The starting design was a 65-residue minibinder, modelled with two helices and the loop between them lying against a helix-turn-helix protein from Actinomycetes.

Target: MPRRAGQISPTTLRAAMSRRGVSADDIAAHLDISPNTVHSWLDGTRAPSAPLLVGLARALGLRPADLTLVSEDEERLHDLRLHAGLLQQEACEAAGLRQPQLSKMERGVSAPREELCNALAAAYGVPPARVLEAWNRTRNDRRRQSGAKFV

Starting binder: SEENETEEEKEERESAEFQTKMIQKYAHQFTPESLRRHLKNDPYLNAEIVNKVIERLEREEAERQ

Predicted complex (target, then binder):
């Protein structure tokens, strides 16, 4: 079952807003965005960008993972980046990588390497083991998809 | 040929060597459960070494009771 990067739970978002007594207009003003953008998150037609996800979670007293419902033991590489609030280009700048290289890693094309695990761990503020585990899940997803096509 | 390793197989072996080194170096950042899952999913991983790390972690956990 494919998961799209950046998808949040509209049900969880509504519940968090209700608990805090904030409206879509309040969130839009706080994040300096259109209320229509917040409504698109609430109706599930769009997901926030990684930086907006962090801002949204912070405004609601939550972590990004509380809104995405992707737990630590289910994270893929792109989930780590999303939870850190970084676009691919921003992650590359922080980790000293080129964007095609990070794209290959997040698609499961590249095998794990020490220097890249350490660079992403530093950029995302997580332990290297969490990067390695997420990277391996990303790779396993690719293997399962490839095996299904040719089995 | 059965003796020739594909480039992808070689990359997987070399990555598994690194991963084994990382697991040894950062052993306490892993859990026995996560390491067993790595072993199940990666046939190139060095099972002898990783199982020793698992045994170490489980022993240390039992000692903290």
């Amino acid at each position: 079952m494919p998961r799209r990067a950046g998808q949040i739970s509209p049900t969880t978002l509504r519940a968090a807003m209700s608990r805090r007594g904030v409206s879509a207009d309040d969130i839009a003003a706080h994040l300096d965005i259109s209320p229509n953008t917040v409504h698109s998150w609430l109706d599930g037609t769009r997901a926030p960008s990684a930086p907006l996800l962090v801002g949204l979670a912070r405004a609601l007293g939550l972590r990004p993972a509380d809104l995405t419902l992707v737990s630590e033991d289910e994270e893929r590489l792109h989930d780590l980046r999303l939870h850190a609030g970084l676009l691919q280009q921003e992650a590359c700048e922080a980790a000293g990588l080129r964007q095609p290289q990070l794209s290959k890693m997040e698609r499961g094309v590249s095998a794990p390497r020490e220097e890249l695990c350490n660079a992403l761990a530093a950029a995302y503020g997580v332990p290297p083991a969490r990067v390695l585990e997420a990277w391996n899940r990303t790779r396993n997803d690719r293997r399962r998809q490839s095996g299904a096509k040719f089995v | 040929s059965e003796e020739n390793e594909t480039e992808e197989e070689k990359e997987e072996r070399e990555s598994a060597e690194f991963q084994t080194k990382m697991i040894q170096k950062y052993a306490h950042q892993f859990t026995p459960e996560s390491l067993r899952r790595h072993l199940k999913n990666d046939p190139y991983l060095n099972a002898e070494i990783v199982n020793k790390v698992i045994e170490r972690l489980e022993r240390e956990e039992a000692e903290r009771q």

All structures and outcomes here are in silico predictions, and none was measured. Residue numbers up to 65 belong to the binder, and higher ones to the target.

On the binder's first helix, E12 formed salt bridges with target R139 and R143, while S15 touched A111 and hydrogen-bonded to the P112 backbone. F18 covered P112, R113, E114 and C117. Q19 met P112 and L132 and hydrogen-bonded to N136, M22 rested on P128 and L132, and Q29 bonded to the A129 backbone. From the loop, F30 lay across A129, L132 and E133. On the second helix, S34 hydrogen-bonded to E133, and H38 sat against E133 and N136. Each step was compared with the baseline, the best design up to that point.

The first step combined K21->R and A27->L and came out ahead in the prediction. Neither original residue had held a lasting contact with the target. R21 formed a salt bridge with target E114, plausibly helped by arginine's longer reach, while L27 stayed out of contact. Neither replacement was tested alone, and both entered the baseline.

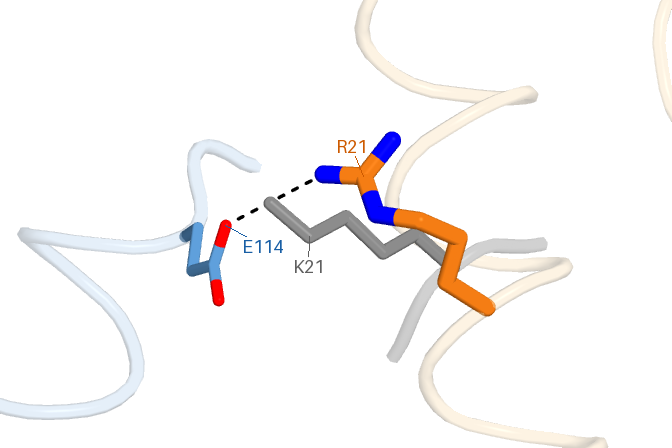
K21->R beside target E114, with the old side chain in gray, the new one in orange and target residues in blue. Dashes in these pictures mark polar contacts in a single prediction; the text goes by what most predictions agree on, which may be fewer bonds.

With D42->W and Y44->W, the design fell far behind in the prediction. These loop positions had been almost free of the target. Now W42 lay against E133, N136 and N140, and W44 against N136, R139, N140 and R143. The pose shifted, and binder S15 and R21 lost their bonds. Large aromatic rings may have been a poor match for this polar surface.

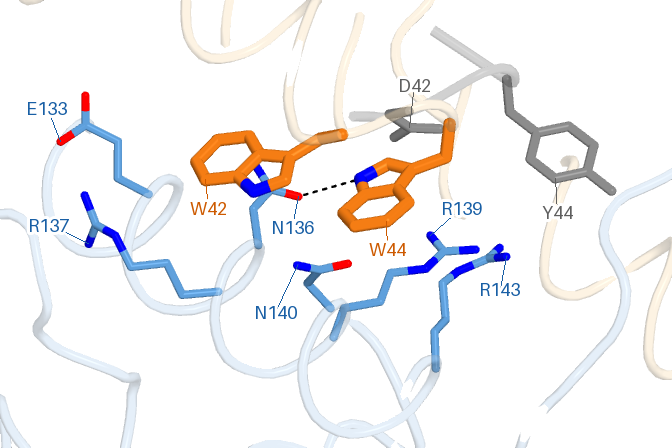
D42->W and Y44->W near target E133, N136, R139, N140 and R143, with the old binder laid onto the new pose.

S15->E came out far behind, with no reliable binding mode predicted. The serine had fitted against target A111 and P112, bonding to the latter's backbone. A longer, charged side chain probably could not be accommodated so close to that loop.

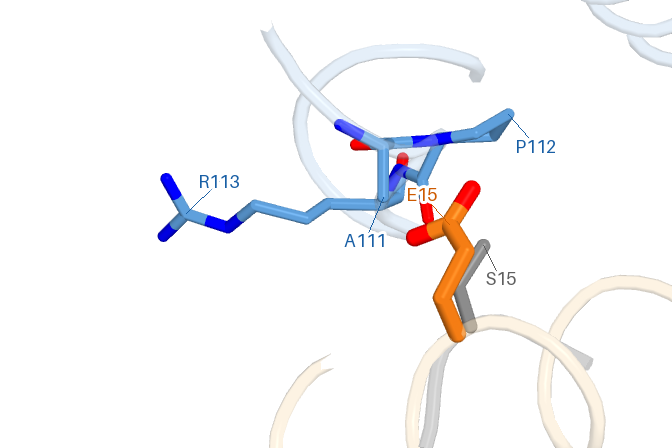
S15->E near target A111, P112 and R113, with the variant laid onto the earlier pose.

The next replacement, N41->D, finished behind the baseline. N41 had simply touched target N140. The aspartate added a hydrogen bond there, a backbone hydrogen bond with R143 and a salt bridge with R144. However, the pose moved, and the S15–P112 and R21–E114 bonds disappeared. The local gains may not have repaid the changes elsewhere.

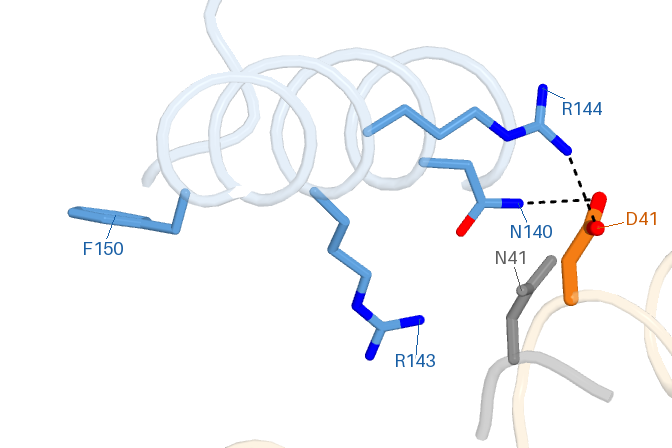
N41->D with target N140, R143 and R144.

Pairing E9->V with F30->K put the design far behind, and the model could not place it with confidence. E9 had no regular partner, whereas F30 had covered target A129, L132 and E133. Putting a charge on that partly nonpolar patch was the likelier cause, although the two replacements were not separated.

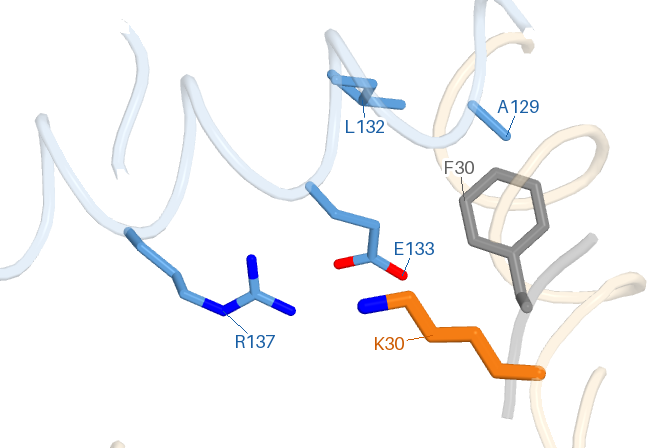
F30->K near target A129, L132, E133 and R137, with the variant laid onto the earlier pose.

F30->V together with S34->Y also landed far behind, without a dependable pose. Valine is hydrophobic but offers much less surface than the ring that had spanned target A129, L132 and E133. Tyrosine put bulk where a small serine had bonded to E133. Either change could have been responsible.

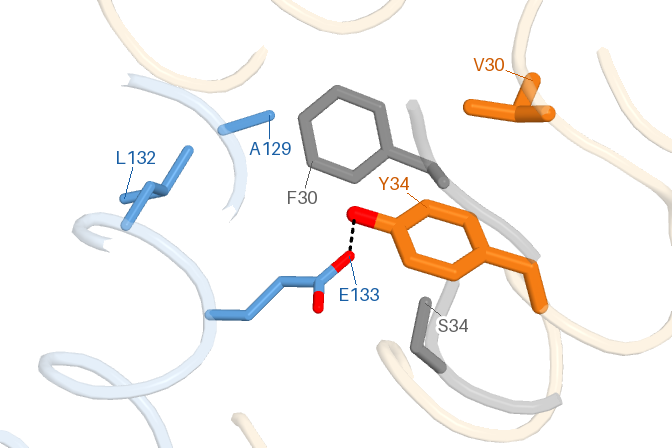
F30->V and S34->Y with target A129, L132 and E133.

For S15->L with Q29->F, the prediction was far behind the baseline and the placement uncertain. S15 had nestled against target A111 and P112, and Q29 against A129. Both gave way to larger, nonpolar residues. The result was consistent with limited room at position 15, but Q29->F may have contributed as much.

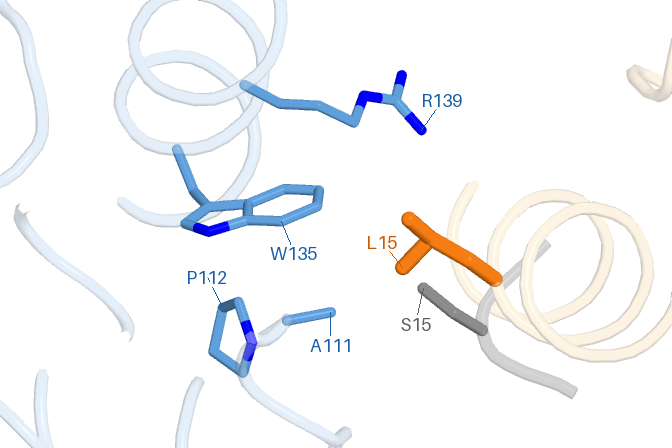
S15->L with target A111, P112, W135 and R139.

A step joining F18->V and P43->G came out behind. V18 still reached target P112, R113 and E114 but not C117, which binder M22 picked up as the pose shifted. P43 had only grazed V151, and G43 made no lasting contact. Reduced coverage at position 18 or a more flexible binder loop could each explain the decline.

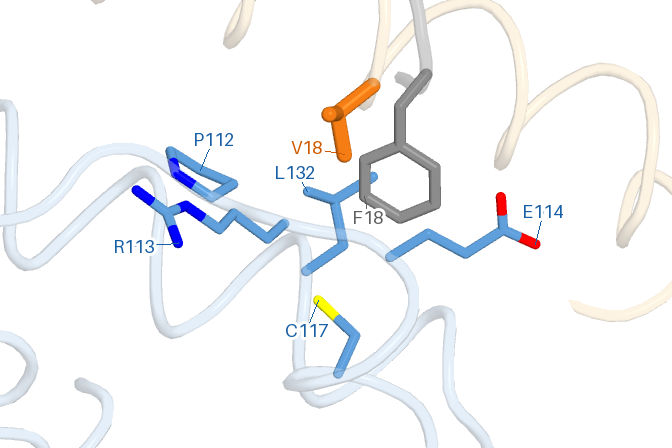
F18->V with target P112, R113, E114, C117 and L132.

S34->R left the design behind in the prediction. The serine's hydrogen bond to target E133 was lost, and the arginine, instead of pairing with that glutamate, ended up near the positively charged R137. Binder F30 also lost touch with L132. Both repulsion and extra bulk may have counted against it.

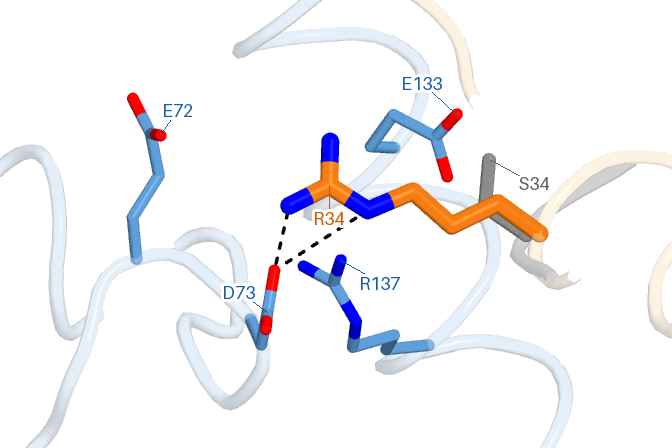
S34->R with target E72, D73, E133 and R137.

H38->M moved the design far ahead in the prediction. The histidine had touched target E133 and N136 and hydrogen-bonded to E133. Methionine gave up that bond but kept both neighbours, reached L132 and gained a backbone hydrogen bond with N136. Its flexible, nonpolar side chain probably suited the leucine better.

The pose shifted as well. Binder F18 extended to L132, M22 met E114, and E11 formed a salt bridge with R113, while the S15–P112 and Q19–N136 hydrogen bonds were lost. This variant became the baseline.

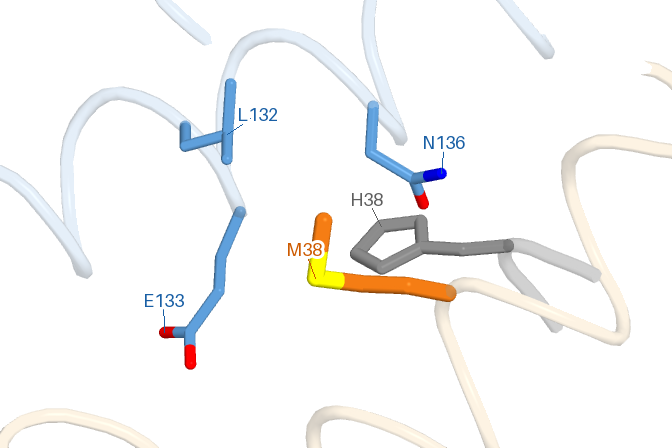
H38->M with target L132, E133 and N136.

Against that baseline, R37->F came out behind. R37 had sat near the like charge of target R137, and phenylalanine replaced this with close contact to R137 and N140. However, binder M38 lost its contact with E133, and both M38 and N41 lost hydrogen bonds with N136. Disturbing these neighbours may have outweighed any relief from repulsion.

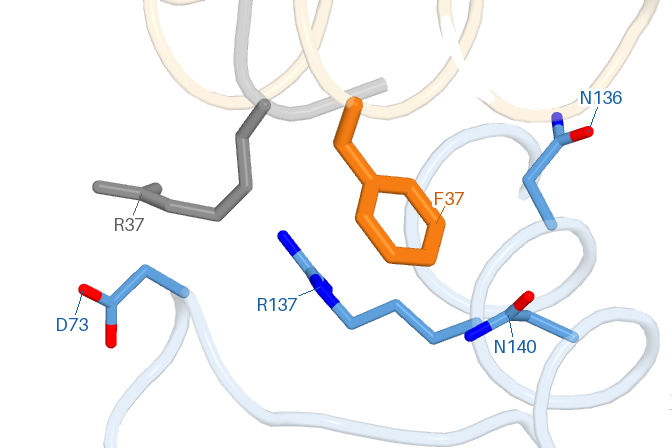
R37->F with target D73, N136, R137 and N140.

The prediction placed Q29->I far behind. Glutamine had lain against target P127 and A129 and hydrogen-bonded to the A129 backbone. Isoleucine, whose side chain cannot form that bond, touched A129 and R130 instead. Binder S15 and Q19 regained their hydrogen bonds, but the E11–R113 salt bridge and M22's contacts with E114 and C117 went. This suggested that Q29 helped set the position of the whole first helix.

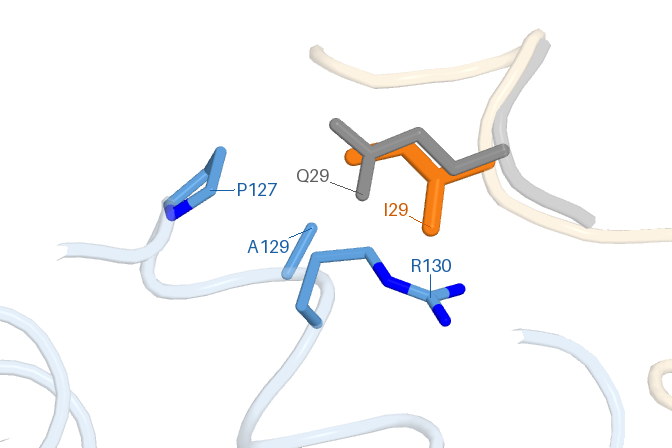
Q29->I near target P127, A129 and R130, with the old binder laid onto the new pose.

S34->T finished behind the baseline. Threonine kept a hydroxyl and still touched target E133, but no longer hydrogen-bonded to it. The added methyl may have turned the hydroxyl away. Like the arginine variant, it pointed to the value of serine's bond with E133.

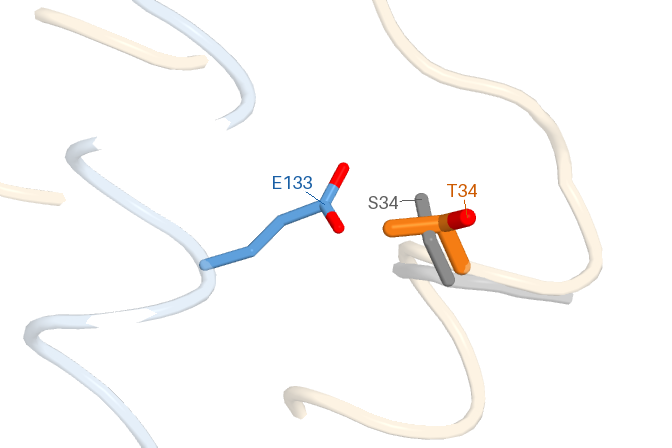
S34->T with target E133.

With F18->M, the prediction came out about level, and the baseline was retained. Phenylalanine had spanned target P112, R113, E114, C117 and L132, while methionine kept only E114 and L132. The E11–R113 salt bridge was also lost, but binder M22 gained contact with L132, perhaps in compensation. An aromatic ring did not appear essential here.

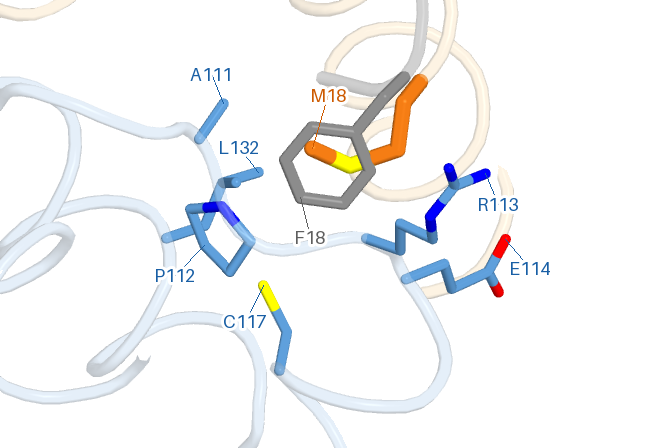
F18->M with target P112, R113, E114, C117 and L132.

Q29->N came out behind in the prediction. Asparagine retained the amide on a side chain one carbon shorter. It only brushed target P127 and A129 and made no bond to the A129 backbone, suggesting that reach mattered as well as polarity.

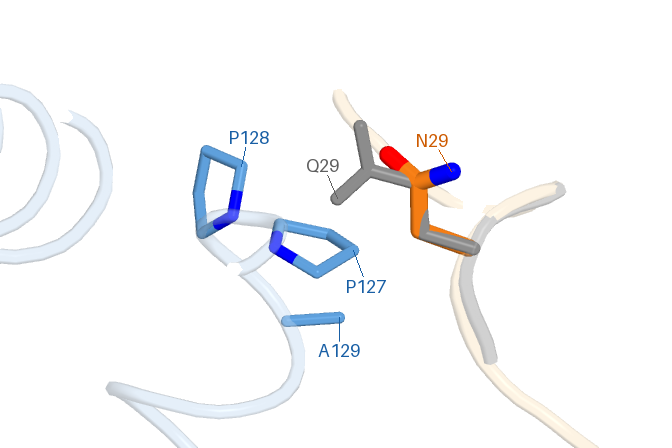
Q29->N with target P127, P128 and A129.

Q29->W ended far behind the baseline. Tryptophan lay against target P128 and A129 without glutamine's backbone hydrogen bond. Elsewhere, binder S15 gained a bond to W135, but Y26 lost its bond to N118, and M38 and N41 lost theirs to N136. The large ring probably disturbed the seating of both helices.

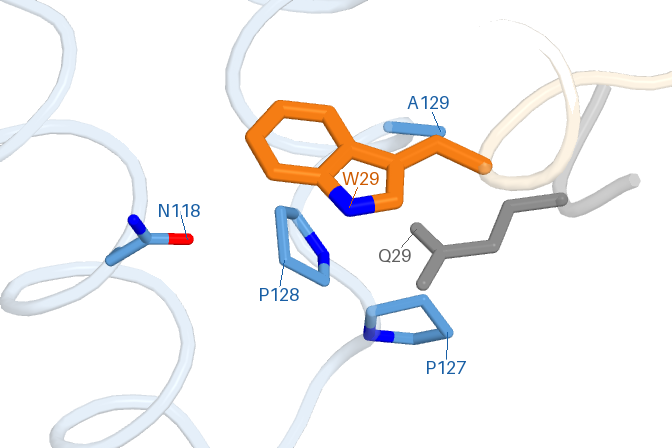
Q29->W with target N118, P127, P128 and A129.

The best design overall carried K21->R, A27->L and H38->M. It came out far ahead of the starting design in the prediction, with a confidently modelled interface.

Final binder: SEENETEEEKEERESAEFQTRMIQKYLHQFTPESLRRMLKNDPYLNAEIVNKVIERLEREEAERQ

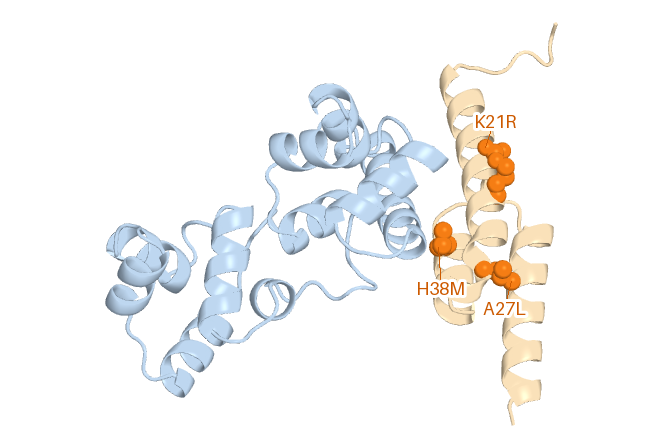
The final complex, with the target in pale blue, the binder in pale orange and the side chains that differ from the start as orange spheres.

For this target, the predictions favored a hydrophobic centre around L132, supplied by binder F18, F30 and M38, with M22 nearby against E114 and C117. Methionine at position 38 gave the only gain traceable to a single replacement. Position 18 accepted phenylalanine or methionine. F30 appeared worth keeping, although it was only ever changed alongside another residue.

Around that centre, the predictions favored polar side chains of the right length: glutamine at 29 for the target's A129 backbone, serine at 34 for E133, and asparagine at 41 for N136 and N140. Complementary charges lined the edges of the final model, with binder E11 and E14 at R113, E12 at R139 and R143, D42 at R143, and K25 at E114. The salt bridge from R21 was no longer among its main contacts.

The predictions disfavored larger residues at positions 15 and 34, shorter or hydrophobic ones at 29, phenylalanine at 37, and paired tryptophans at 42 and 44. They also argued against judging a replacement by its own new contacts, since several variants gained locally, lost bonds elsewhere and came out behind.